Reshaping a nanobody against imidazoleglycerol-phosphate dehydratase

The target is imidazoleglycerol-phosphate dehydratase from an Actinomycetes bacterium.

Target sequence: MDRTQTGVRVALAAQGSANVATGLTVLDHLVNELARSGGFKVALEVAPDSPDEAVAAAGNALGVAFRDRLAPPASGIGWALAPAAEALAAAALERDDDARLVTNVDFSGQRVGGLNTDVTSRFLRELAEAASLNLHVRLLEGTDPQHVLTAIFKAVGAALGQACRLAPPSEEEGT

Starting nanobody, numbered sequentially like the target rather than by an antibody scheme: QVQLQESGGGLVQAGGSLRLSCAASGNIRRLLFMGWYRQAPGKEREFVAAISFGGDAAYADSVKGRFTISRDNAKNTVYLQMNSLKPEDTAVYYCASIIGDYWGQGTQVTVSS

All structures and outcomes here come from computational predictions of the interface, and none has been measured.

The first variant is S52P, in the nanobody's CDR2 loop, where Ser52 makes light contact with the target's Trp79 and Leu81. It is predicted to destabilize the complex. With proline in place, the nanobody no longer settles into a reliable position on the target. Proline restricts the backbone and removes its amide hydrogen, so it may distort the loop beside these two residues. The starting design remains the current lead.

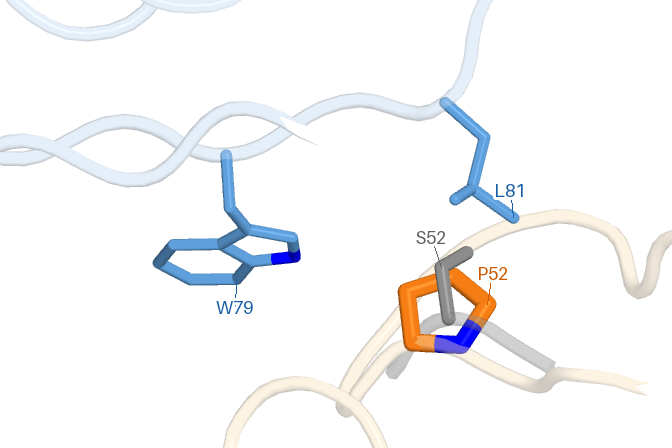
S52P near the target's Trp79 and Leu81, with the old side chain in gray, the new one in orange and target residues in blue. Each close-up shows one of several predicted models, with close polar atoms joined by dashes; the discussion ignores those that don't recur across predictions.

Further along CDR2, D56N replaces an aspartate that grazes the target's Leu81. This variant comes out behind in the prediction, and its placement on the target is uncertain. Asparagine is nearly the same size as aspartate but has no charge. A faint contact with a leucine does not explain why that would matter here, and the lead keeps Asp56.

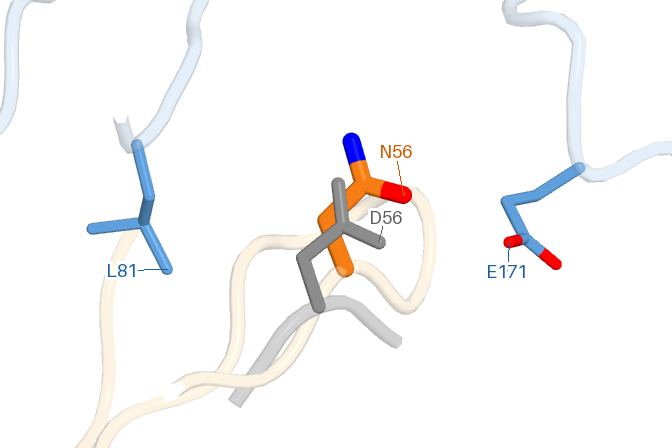
D56N, shown with the target's Leu81 and Glu171.

Y59W puts a larger aromatic side chain at the end of CDR2, where Tyr59 only brushes the target's Glu141. The predicted stability of the complex is essentially unchanged. Trp59 forms no consistent contact with the target, so the extra ring probably has nothing to rest against. The change is not kept.

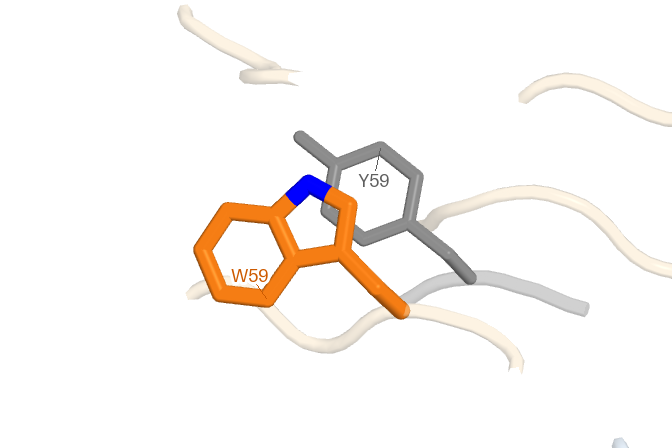
Y59W, with no target residue near enough to be drawn.

The nanobody's Phe53, also in CDR2, lies against the target's Trp79, and F53V trades its ring for a small branched side chain. The variant comes out about level with the current lead. Val53 still sits against Trp79, although elsewhere the nanobody's Phe33 loses its contact with the target's Ala92. A modest hydrophobic group seems to be enough at position 53, but with no predicted gain, phenylalanine stays.

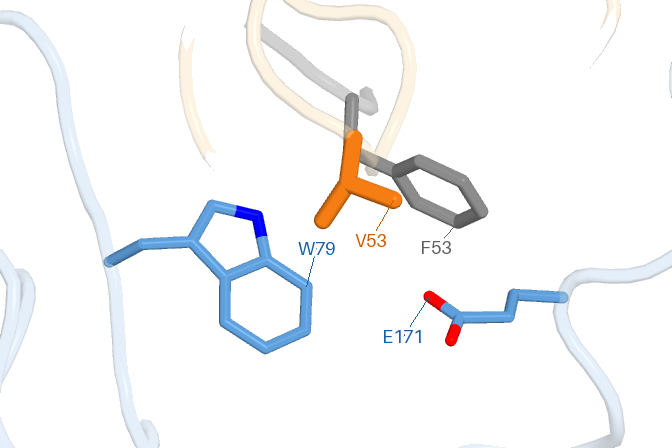
F53V alongside the target's Trp79 and Glu171.

In CDR3, I99N replaces an isoleucine that nestles against the target's Ala92 and His136. This change is expected to reduce affinity, and the model no longer finds a dependable binding arrangement. The likely reason is that isoleucine covers a small methyl group and a histidine ring with nonpolar surface. Asparagine brings a polar amide, which is costly to bury without hydrogen-bonding partners. Ile99 is retained.

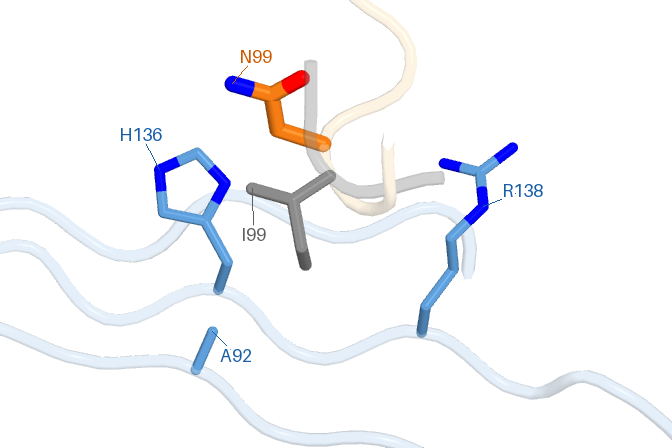
I99N with the target's Ala92, His136 and Arg138.

Y59I returns to the CDR2 tyrosine and its glancing contact with the target's Glu141, this time with an aliphatic replacement. The prediction shows neither a gain nor a loss. Like tryptophan, isoleucine makes no lasting contact with the target. Three quite different shapes behave alike here, which suggests that position 59 lies outside the working part of the interface. The lead is unchanged.

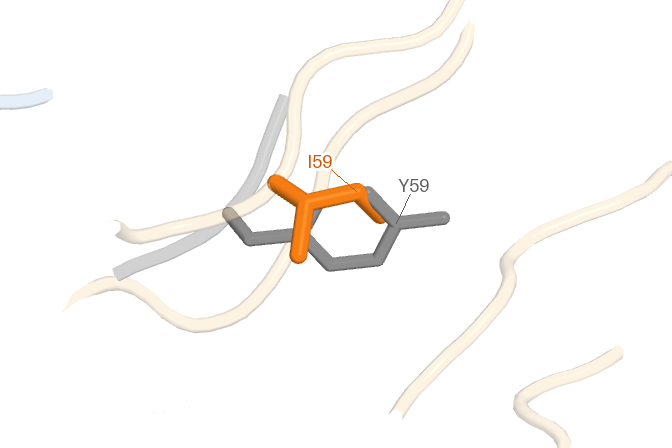
Y59I, where no target residue lies within drawing range.

In CDR1, Arg29 rests against the target's Glu94 and forms a salt bridge with it. R29H substitutes a shorter, mostly uncharged ring, and is expected to leave affinity about where it was. His29 gives up the salt bridge and makes only slight contact with the target's Ile77 and Glu94. The charge pair therefore appears to be worth little, as is often true when water can reach both partners. Arginine stays in the current lead.

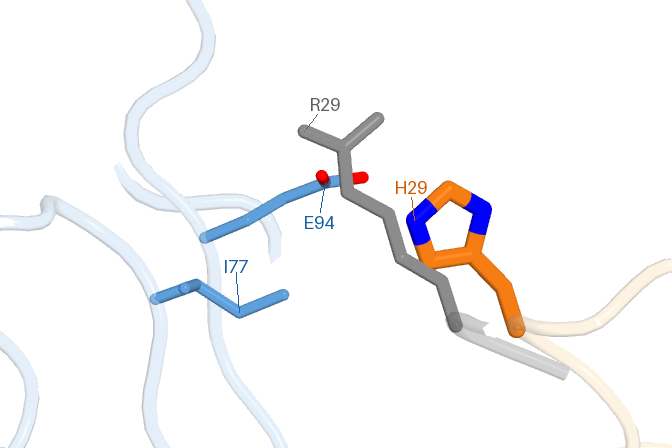
R29H beside the target's Ile77 and Glu94.

F33I changes a CDR1 residue with a broad footprint. Phe33 lies across two stretches of the target's β-strands, touching Trp79, Ala80 and Leu81 on one and Ala90, Ala91 and Ala92 on the other. The result is a large predicted gain. Ile33 keeps the contacts with Trp79, Leu81 and Ala90, and the nanobody's Ala50 now also presses against Leu81.

One plausible reading is that the phenyl ring holds the two surfaces slightly apart, while the compact, β-branched shape of isoleucine lets them close up. Touching more target residues does not necessarily mean fitting better. The F33I variant becomes the current lead, and the changes that follow are made on top of it.

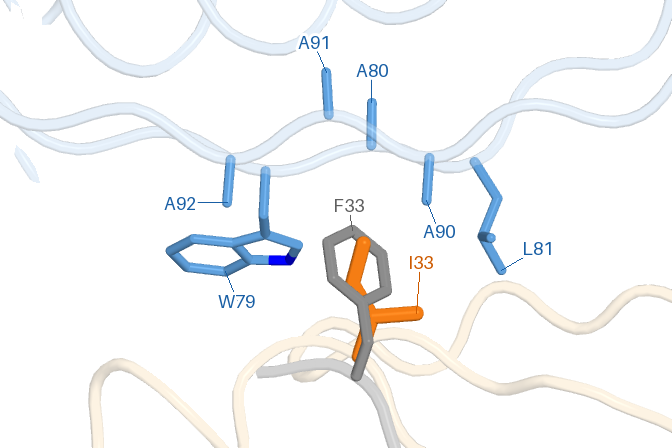
F33I with the target's Trp79, Ala80, Leu81, Ala90, Ala91 and Ala92.

S52G removes the side chain of the CDR2 serine, which in this lead still just reaches the target's Trp79 and Leu81. The variant comes out roughly even in the prediction. Gly52 stays in light contact with the same two residues, so the serine hydroxyl is probably contributing little, and the loop seems to tolerate the added flexibility. The change is not carried forward.

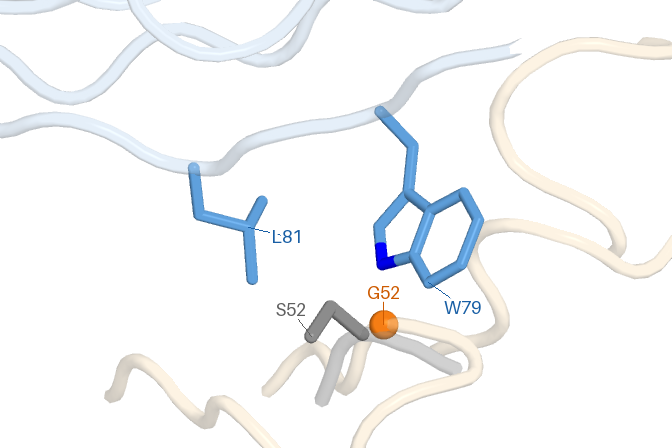
S52G next to the target's Trp79 and Leu81.

D56I puts a hydrophobic side chain in place of the CDR2 aspartate that skims the target's Leu81. It is predicted to destabilize the complex. Although isoleucine and leucine are chemically well matched, Ile56 makes no more than the same marginal contact. The contacts give no clear cause for the loss, though a bulky nonpolar group may be poorly suited to a loop position where it finds so little to cover. Asp56 remains.

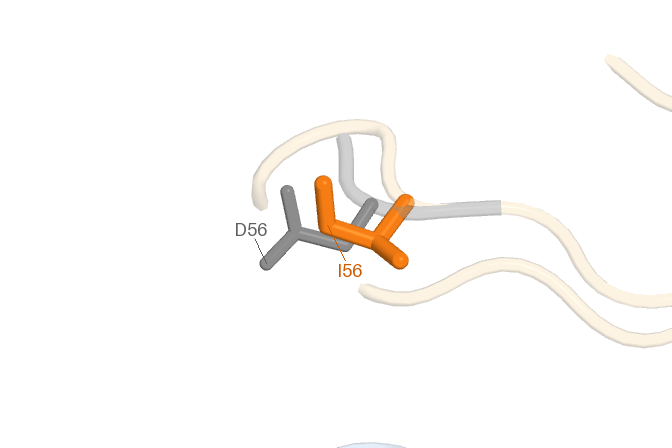
D56I, with no target residue close enough to appear.

A50L enlarges the CDR2 alanine that has been seated against the target's Leu81 since the F33I change. This variant falls far behind in the prediction, and the nanobody loses any well-defined placement on the target. If a single methyl group already reaches Leu81, there is probably no room for three more carbons. Leucine would then push apart surfaces that had fitted closely. The lead keeps Ala50.

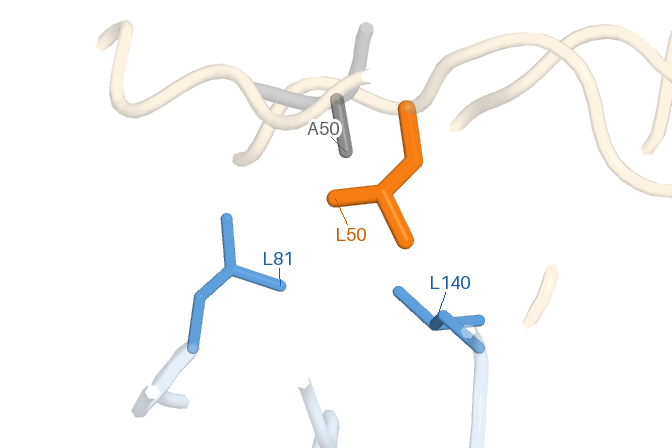
A50L shown with the target's Leu81 and Leu140.

With S52R, a long, positively charged side chain replaces the CDR2 serine at the edge of the target's Trp79 and Leu81. The change is expected to reduce affinity sharply, and no trustworthy arrangement of the complex emerges. Arginine can stack on tryptophan when it has space, but here it likely crowds the interface and brings a charge into nonpolar surroundings. Since serine and glycine are both tolerated, the space seems to suit a small residue. The lead stays as it is.

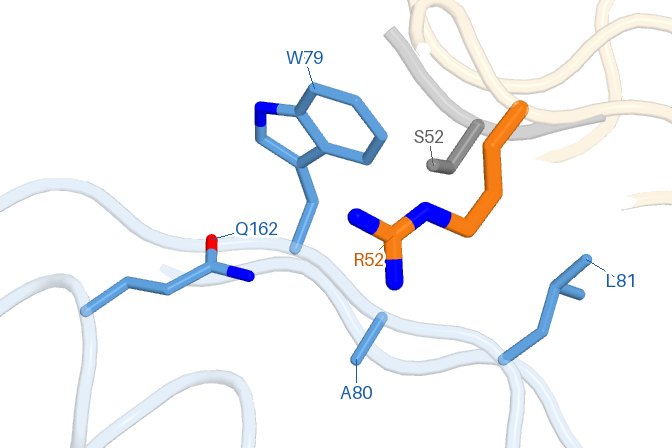
S52R among the target's Trp79, Ala80, Leu81 and Gln162.

G54D adds an acidic side chain to CDR2, where Gly54 makes slight contact with the target's Trp79. Predicted affinity hardly moves. Asp54 grazes Trp79 and also the target's Gln162, without engaging either closely. The position is probably open enough to solvent to accept a charge at little cost or benefit, and glycine is kept.

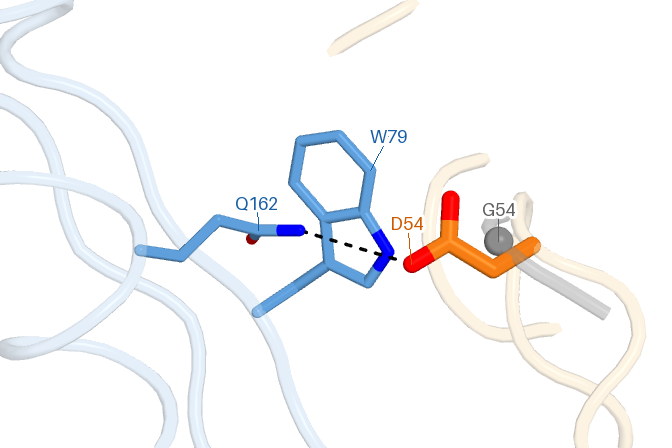
G54D near the target's Trp79 and Gln162.

D56N is now made in the lead that carries Ile33, where the nanobody's Asp56 still has only a faint contact with the target's Leu81. This time the variant comes out level in the prediction, and Asn56 keeps that same light touch. The identical change was a predicted loss in the starting design. Perhaps the better-fitting interface can absorb a small disturbance that the original could not, though the contacts do not settle the matter. Either way, the negative charge is not essential in this background. The lead continues with aspartate.

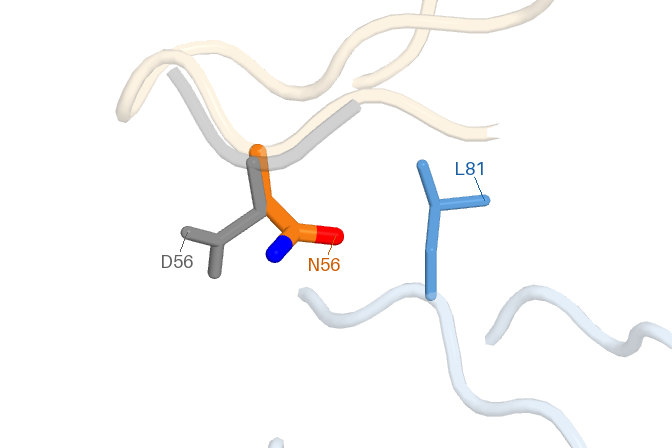
D56N with the target's Leu81.

S52T adds one methyl group to the CDR2 serine that lightly touches the target's Trp79 and Leu81. This change is predicted to stabilize the complex. Thr52 now fits snugly against both residues, turning two marginal contacts into firm ones.

The likely explanation ties the variants at this position together. There is a small gap beside a hydrophobic patch, which glycine and serine leave open and arginine overfills. Threonine supplies about the right amount of nonpolar bulk without the backbone constraint of proline. The current lead becomes F33I/S52T.

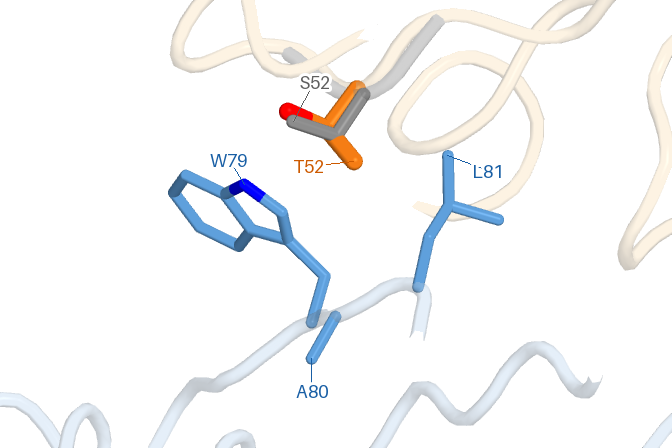
S52T beside the target's Trp79, Ala80 and Leu81.

I33L swaps the CDR1 isoleucine, which in this lead sits against the target's Trp79 and Leu81, for its isomer. The outcome is a large predicted loss. Leu33 touches those same two residues, so the contacts alone do not account for it. Shape is the likely cause: isoleucine branches at the carbon next to the backbone, whereas leucine and phenylalanine carry their bulk further out. Both do much worse than isoleucine in the predictions, suggesting that this spot needs its bulk held close to the nanobody. Ile33 stays.

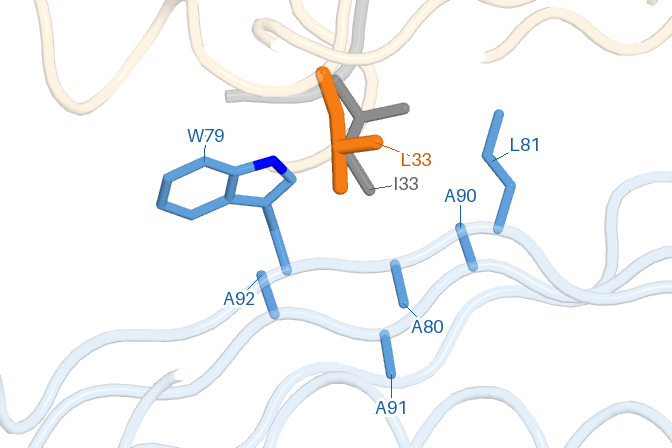
I33L with the target's Trp79, Ala80, Leu81, Ala90, Ala91 and Ala92.

R29F places an uncharged aromatic ring at the CDR1 position where Arg29 forms a salt bridge with the target's Glu94. It is expected to enhance affinity. The salt bridge is gone, but Phe29 lies against the target's Ala92, Leu93, Glu94 and His136, adjoining the patch covered by the nanobody's Ile99.

Covering this strand surface appears to be worth more than the charge pair. Histidine, tried in the starting design, is also a ring, but it is smaller and more polar and made only slight contacts. R29F is carried forward.

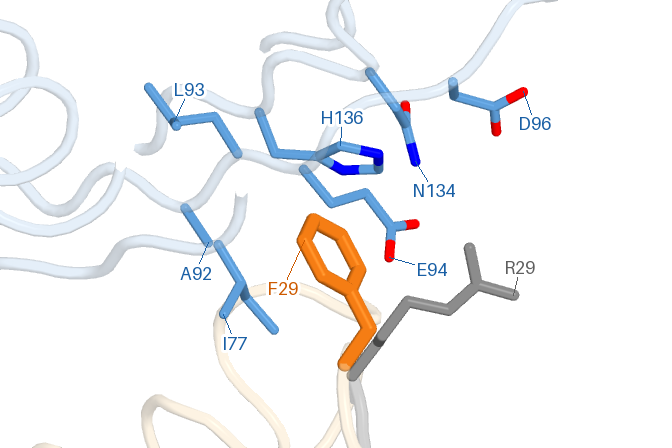
R29F with the target's Ile77, Ala92, Leu93, Glu94, Asp96, Asn134 and His136.

The best design overall is R29F/F33I/S52T. It comes out far ahead of the starting nanobody in the prediction, and its interface is modelled with confidence.

Final sequence: QVQLQESGGGLVQAGGSLRLSCAASGNIFRLLIMGWYRQAPGKEREFVAAITFGGDAAYADSVKGRFTISRDNAKNTVYLQMNSLKPEDTAVYYCASIIGDYWGQGTQVTVSS

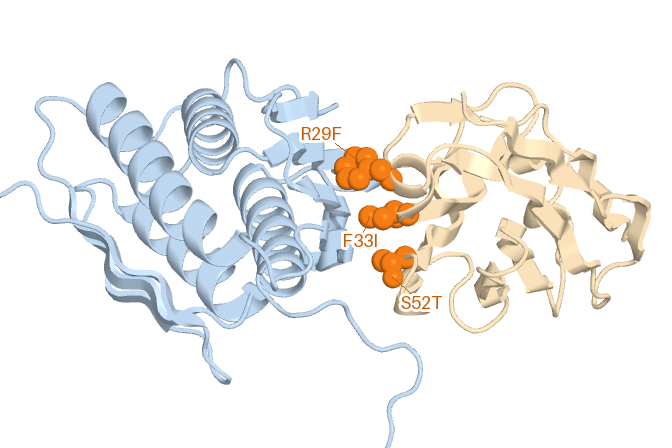
The whole final complex, with the target in pale blue, the nanobody in pale orange and the side chains that differ from the start as orange spheres.

Against this target, the predictions favor a close, largely hydrophobic fit over its β-strands, centered on Trp79 and Leu81. The nanobody does best with isoleucine at position 33, a small residue such as alanine at 50 and threonine at 52. Its Leu32 and Phe53 also cover Trp79, with valine serving about as well at 53. On the neighboring target patch around Ala92 and His136, the preference is for phenylalanine at nanobody position 29 and a nonpolar side chain such as isoleucine at 99.

Other contacts complete the modelled interface, though no variant tests them. The nanobody's framework residue Phe47 meets the target's Leu88, Leu140 and Glu141, and its Ala58 also touches Leu88. In CDR3, Ile98 lies against the target's Arg138 and Leu140 and makes a backbone hydrogen bond to Arg138, while Asp101 forms a salt bridge with that arginine.

The predictions argue against leucine or phenylalanine at nanobody position 33, added bulk at 50, proline or arginine at 52, isoleucine at 56 and a polar residue like asparagine at 99. The changes tried at 54 and 59 make little difference. What they favor most is a side chain whose size and branching match the space available, even at the price of fewer contacts or a lost salt bridge.